The target is a purine nucleoside phosphorylase from Prochlorococcus: MYFSKDEIYIQNKKFEYYSSPILSQNNFKHAYFTKSCSEKFLPLLGNHFKENSINCVSNQIHSNVIVFGSHSHKGTKTDADGLFGNKCSQNLWVYTADCMPIFFADKRTRNVAILHCGRKGLEKKIIKNLVKIFDTFGTSRDDLLVAIGPAISKEHYLVDKMTLKEFYRKAENKNITFRLTKPKKDFCFRYSNNFREQKLNQLDLKRSAYRQLLNENIAHTNIDISNLCTYKFNNEFYSWRRSKTISRQWNLICS

The starting binder is a nanobody of 121 residues: QVQLQESGGGLVQPGGSLRLSCAASGRTFGIISMSWFRQAPGKEREFVAVAIWIIDDDFYADSVQGRFTVSRDDAKNTVYLQMNSLKPEDTAVYYCAIGILDKSGTRYYYWGQGTQVTVSA

Residues are numbered sequentially along each chain, not by an antibody scheme. The target site includes the N-terminal stretch M1 to S4, helical residues P21, I22 and Q25, and a helical face bearing K206, R207, Y210, R211 and L214. Loop residues H220 and T221, the strand I223 to I225, and N227 complete it. At the start, the nanobody's CDR2 covers the Y210 face, CDR3 lies near P21, and residues from CDR1, CDR2 and the framework surround H220.

All structures and binding outcomes here are computed, with nothing measured in the lab. Each candidate adds mutations to the working design, the best nanobody so far, and is compared with it.

The first candidate carries I32->M in CDR1, where the isoleucine only grazes target Y2. Predicted binding is essentially unchanged, so I32 stays. Methionine rests more fully against Y2, but that extra contact apparently adds little.

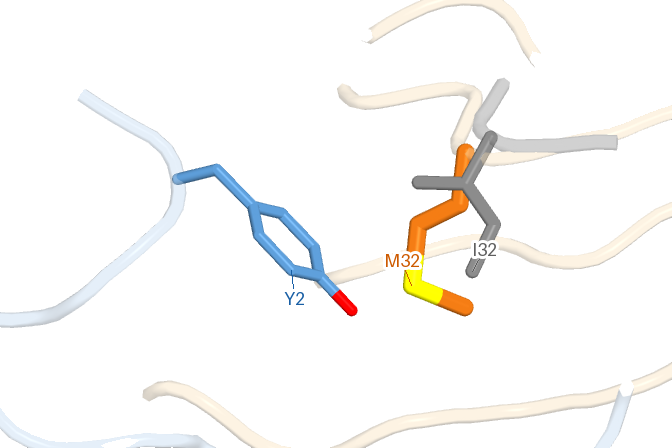
I32->M beside target Y2, with the old side chain in gray, the new one in orange and target residues in blue. Here and below, any dashes link polar atoms that lie close in one sampled model; the discussion ignores those that don't recur across predictions.

R107->M replaces a CDR3 arginine that lies against target P21, I22 and D224, forms a salt bridge with D224, and makes backbone-mediated hydrogen bonds with Q25 and I223. This candidate is a far poorer predicted binder and is dropped. It has no reliable modelled position on the target. Methionine is long and flexible too, but lacks the charged, hydrogen-bonding tip, which is probably what anchors the loop.

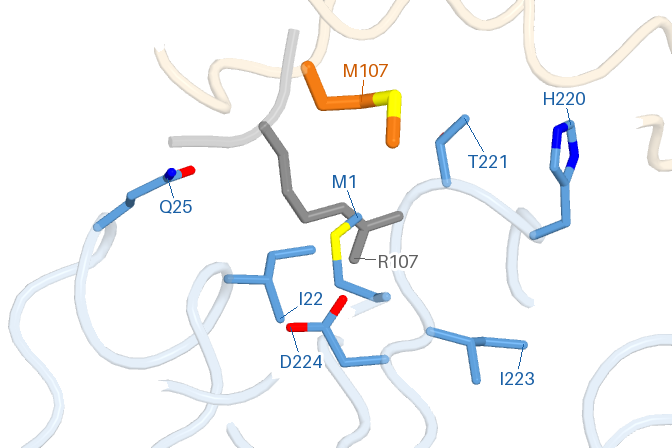
R107->M with target M1, I22, Q25, H220, T221, I223 and D224.

In CDR2, W53->F changes a tryptophan that just brushes target Y2. The mutation is predicted to strengthen binding and joins the working design. Phenylalanine makes no consistent contact with the target, so the contacts do not explain the gain. A smaller ring may simply suit the loop better.

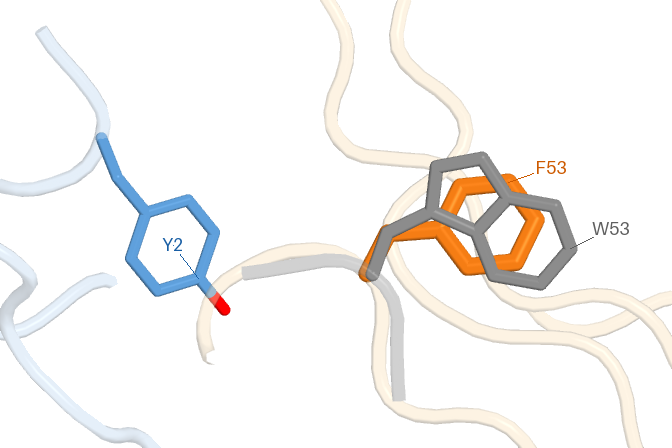
W53->F near target Y2.

Next comes G105->Y, at a CDR3 glycine that makes only glancing contact with target P21. The result is a better predicted binder, and it becomes the working design. The tyrosine lies against target Y2, F3, S4 and P21. Its broad ring likely covers a largely nonpolar patch that glycine, with no side chain, leaves open.

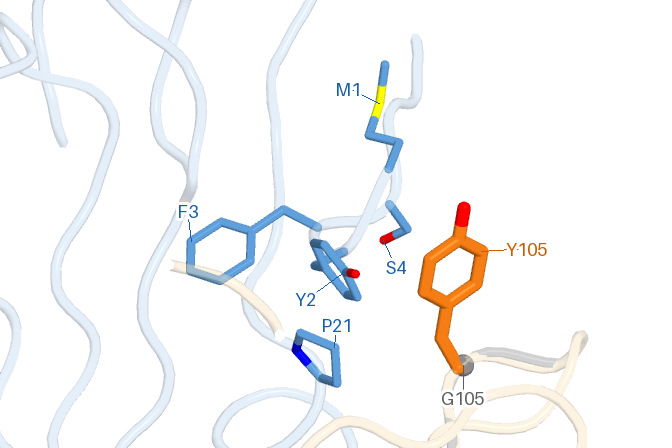
G105->Y with target M1, Y2, F3, S4 and P21.

Y105->D exchanges that tyrosine, seated on target Y2, F3, S4 and P21, for aspartate. Binding is predicted to weaken greatly, and Y105 is kept. Aspartate forms a hydrogen bond with target S4 but gives up the ring's packing. Elsewhere, nanobody R107 loses a hydrogen bond to the backbone of target T221, while nanobody F47 gains contact with target L214. A short, charged group seems a poor substitute on this patch, even when it finds a polar partner.

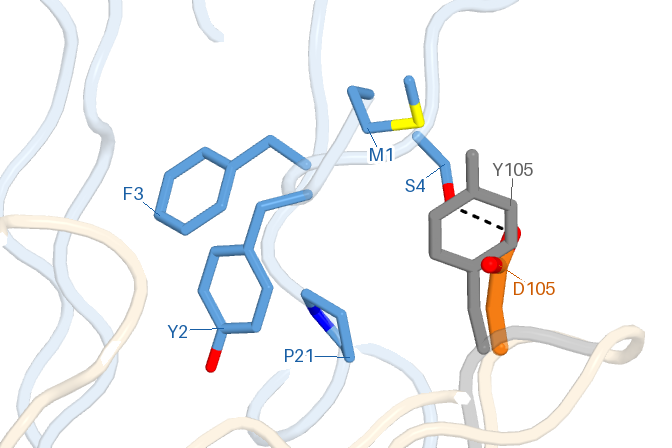
Y105->D with target M1, Y2, F3, S4 and P21.

Another candidate pairs V50->T in CDR2 with L101->E in CDR3. The valine touches target H220, and the leucine sits against target Y2 and P21. Together the mutations give a much poorer predicted binder, and neither is kept. The complex cannot be modelled with confidence. Both put polar groups into nonpolar contacts, which may be costly, but their effects cannot be separated.

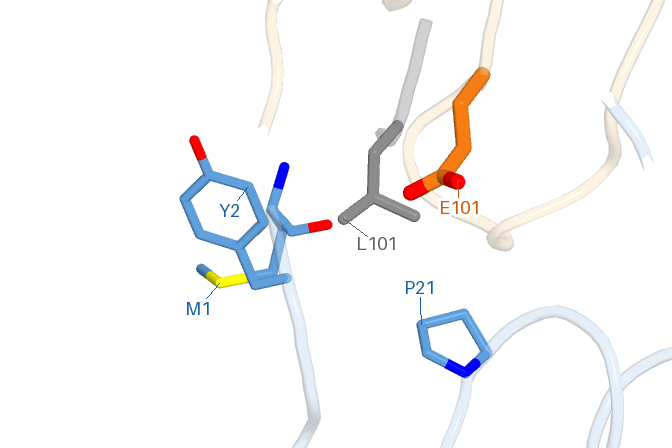
L101->E, one mutation of the pair, with target M1, Y2 and P21.

S35->K alters a CDR1 serine that both touches target H220 and hydrogen-bonds to it. The mutation is predicted to weaken binding severely, so the serine remains. No dependable binding arrangement emerges. Nanobody F37, F47 and V50 also gather around H220, so a long, charged lysine probably has too little room.

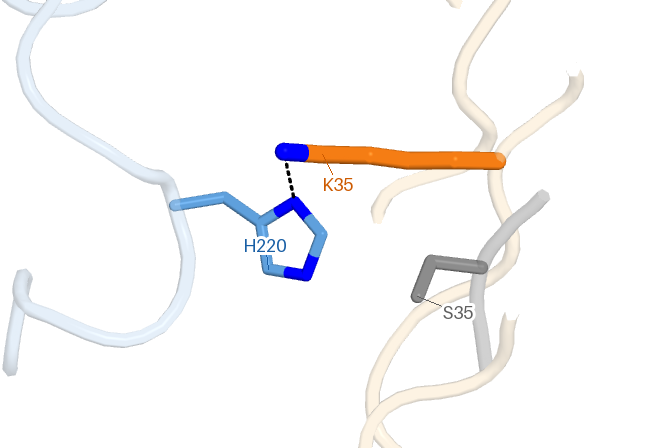
S35->K beside target H220.

I52->N and I55->L arrive together in CDR2. In the working design, I52 rests on target Y210 and I55 on target I225. The pair is predicted to strengthen binding, and both mutations are carried forward. N52 hydrogen-bonds to Y210, while L55 reaches target K206, R207 and Y210 as well as I225. An unfavorable approach between nanobody D57 and target D204, both negative, also disappears. Leucine branches farther from the backbone than isoleucine, which may help it meet the nonpolar stems of K206 and R207. Neither mutation is tried alone, so the credit belongs to the pair.

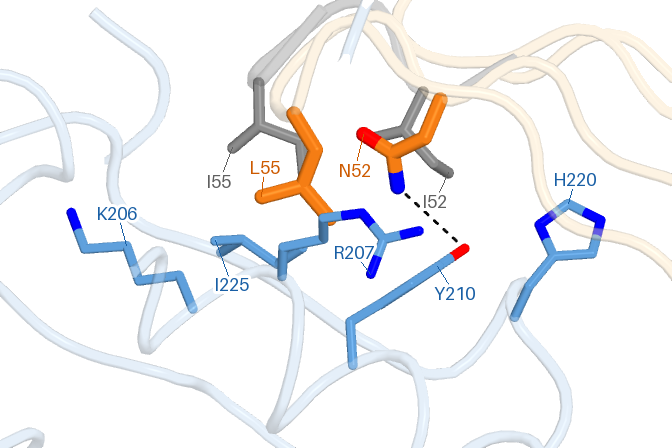
I52->N and I55->L with target K206, R207, Y210, H220 and I225.

In CDR3, L101->I is combined with Y109->A. The leucine contacts target Y2 and P21, and the tyrosine leans on target T221. This is a far poorer predicted binder, and the working design stands. Its placement on the target is uncertain. Alanine removes a whole ring and isoleucine reshapes a nonpolar contact, so either or both could be responsible.

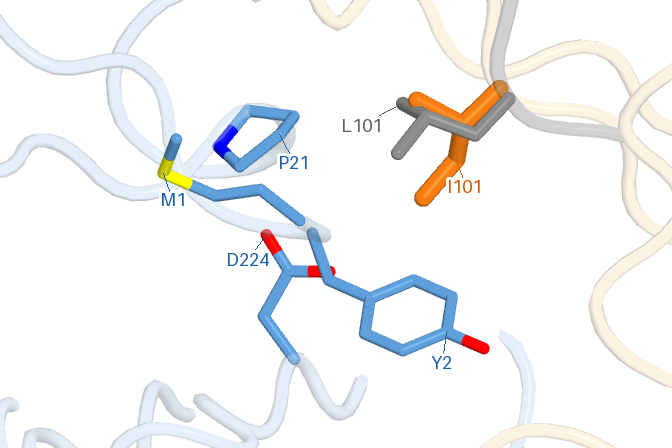
L101->I with target M1, Y2, P21 and D224, with the variant laid onto the earlier design's pose.

The next candidate joins I32->L with G99->A. By now I32 sits against target Y2, while G99 in CDR3 has no regular target partner. Binding is predicted to weaken, and both mutations are set aside. L32 still touches Y2, A99 still makes no consistent contact, and nanobody Y109 gains a hydrogen bond to the backbone of target T221. These contacts do not account for the loss or show which mutation causes it.

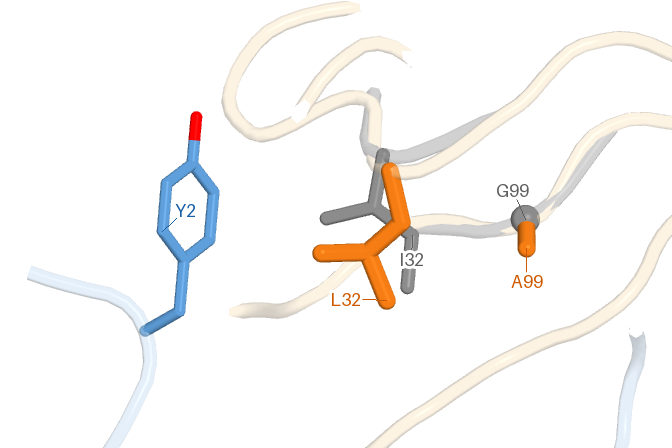
I32->L and G99->A with target Y2.

F59->L changes the CDR2 phenylalanine that spans target R207, Y210, R211 and L214. The candidate is a poorer predicted binder, so F59 stays. Leucine keeps Y210, R211 and L214 but loses R207. Nanobody V50 gains contact with target Y210, and nanobody D62 forms a salt bridge with target R211, evidently without making up the difference. The flat ring probably fits this helical face better.

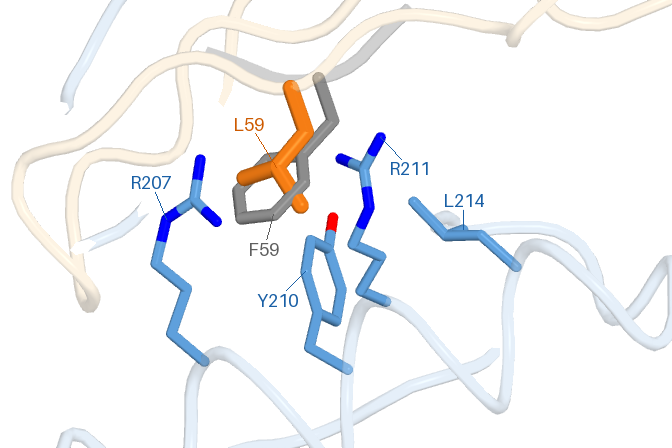
F59->L with target R207, Y210, R211 and L214.

Y105->G restores the original glycine in place of a tyrosine that now covers target M1, Y2, F3, S4 and P21. The reversal is predicted to weaken binding and is not adopted. Glycine only skims target S4, P21 and Q25. This supports the inference that the tyrosine's packing still matters after the changes in CDR2.

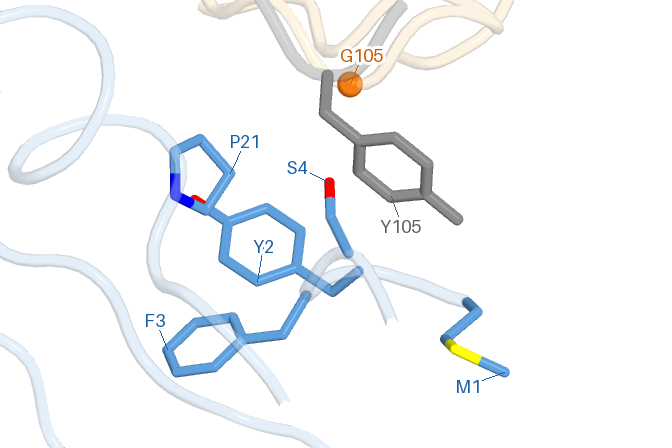
Y105->G with target M1, Y2, F3, S4 and P21.

V50->N changes only the valine that touches target H220. A much poorer predicted binder results, and V50 is retained. The nanobody shifts on the target, with N50 hydrogen-bonding to target Y210 and touching Y210 and L214. Nanobody F37 and F47 lose target H220, and nanobody I32 loses target Y2. New contacts appear, pairing nanobody S33, F37 and R45 with target H220, A219 and D142, respectively. A polar amide likely disrupts the nonpolar lining around H220, consistent with the earlier candidate containing V50->T, although that one also changed L101.

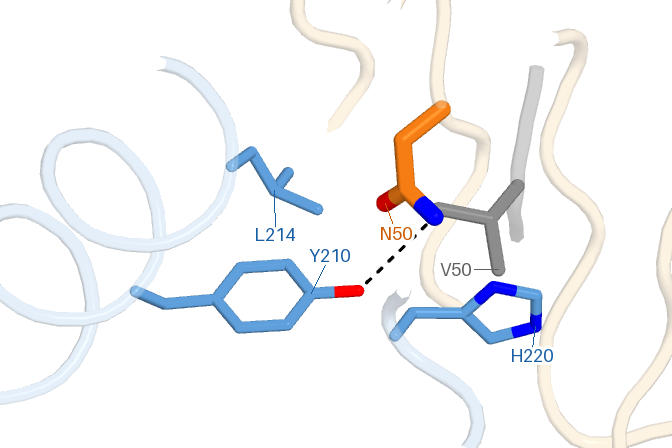
V50->N with target Y210, L214 and H220.

F59->Y adds a hydroxyl to the ring lying across target R207, Y210, R211 and L214. It is predicted to weaken binding and is discarded. Tyrosine keeps R211 and L214 and hydrogen-bonds to target N215, but leaves R207 and Y210. Target R211 also gains a salt bridge with nanobody D57 and a backbone hydrogen bond with nanobody D58. Both substitutions at position 59 lose contact with R207, suggesting that phenylalanine's coverage of the helix matters more than added polar bonds.

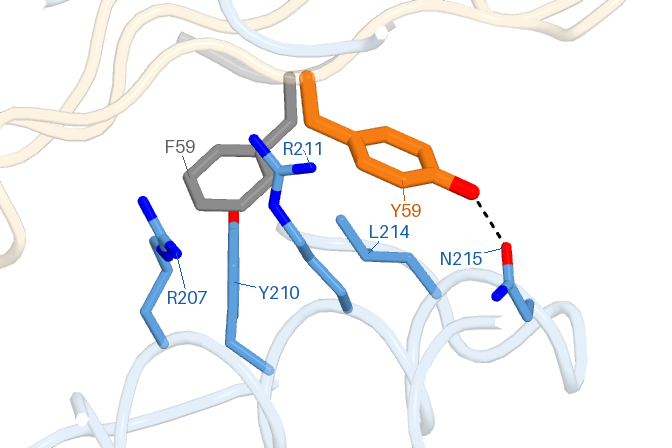
F59->Y with target R207, Y210, R211, L214 and N215.

The best design overall carries I52->N, W53->F, I55->L and G105->Y. It is a far better predicted binder than the starting nanobody, and its interface is modelled with confidence.

Its sequence is: QVQLQESGGGLVQPGGSLRLSCAASGRTFGIISMSWFRQAPGKEREFVAVANFILDDDFYADSVQGRFTVSRDDAKNTVYLQMNSLKPEDTAVYYCAIGILDKSYTRYYYWGQGTQVTVSA

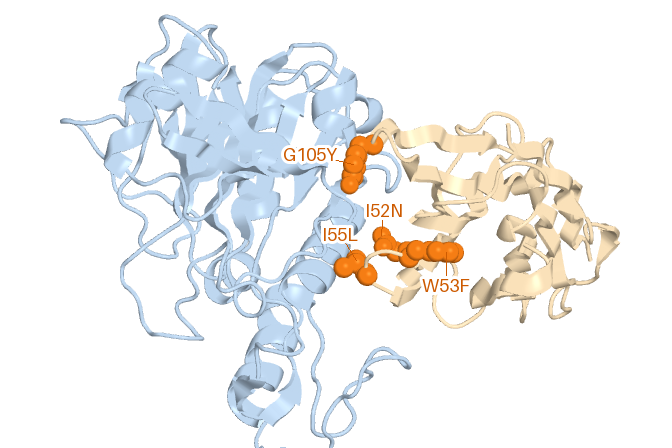
The whole final complex, with the target in pale blue, the nanobody in pale orange and the side chains that differ from the start as orange spheres.

For this target, the predictions favor an aromatic ring at nanobody position 105 to cover the target's N-terminus and P21, and arginine at 107 to engage target D224 and the nearby backbone. Around target H220, they favor a small serine at 35 and a nonpolar valine at 50, alongside framework F37 and F47. On the target's Y210 helix, they favor phenylalanine at 59 and the combination of a hydrogen-bonding asparagine at 52 with leucine at 55. Phenylalanine is preferred to tryptophan at 53, for reasons the contacts leave open. Nanobody L101 and Y109 are worth keeping, though each is changed only as part of a pair.

The predictions argue against removing the charge at 107, placing lysine or a polar amide beside target H220, and trading broad packing at 59 or 105 for a hydrogen bond.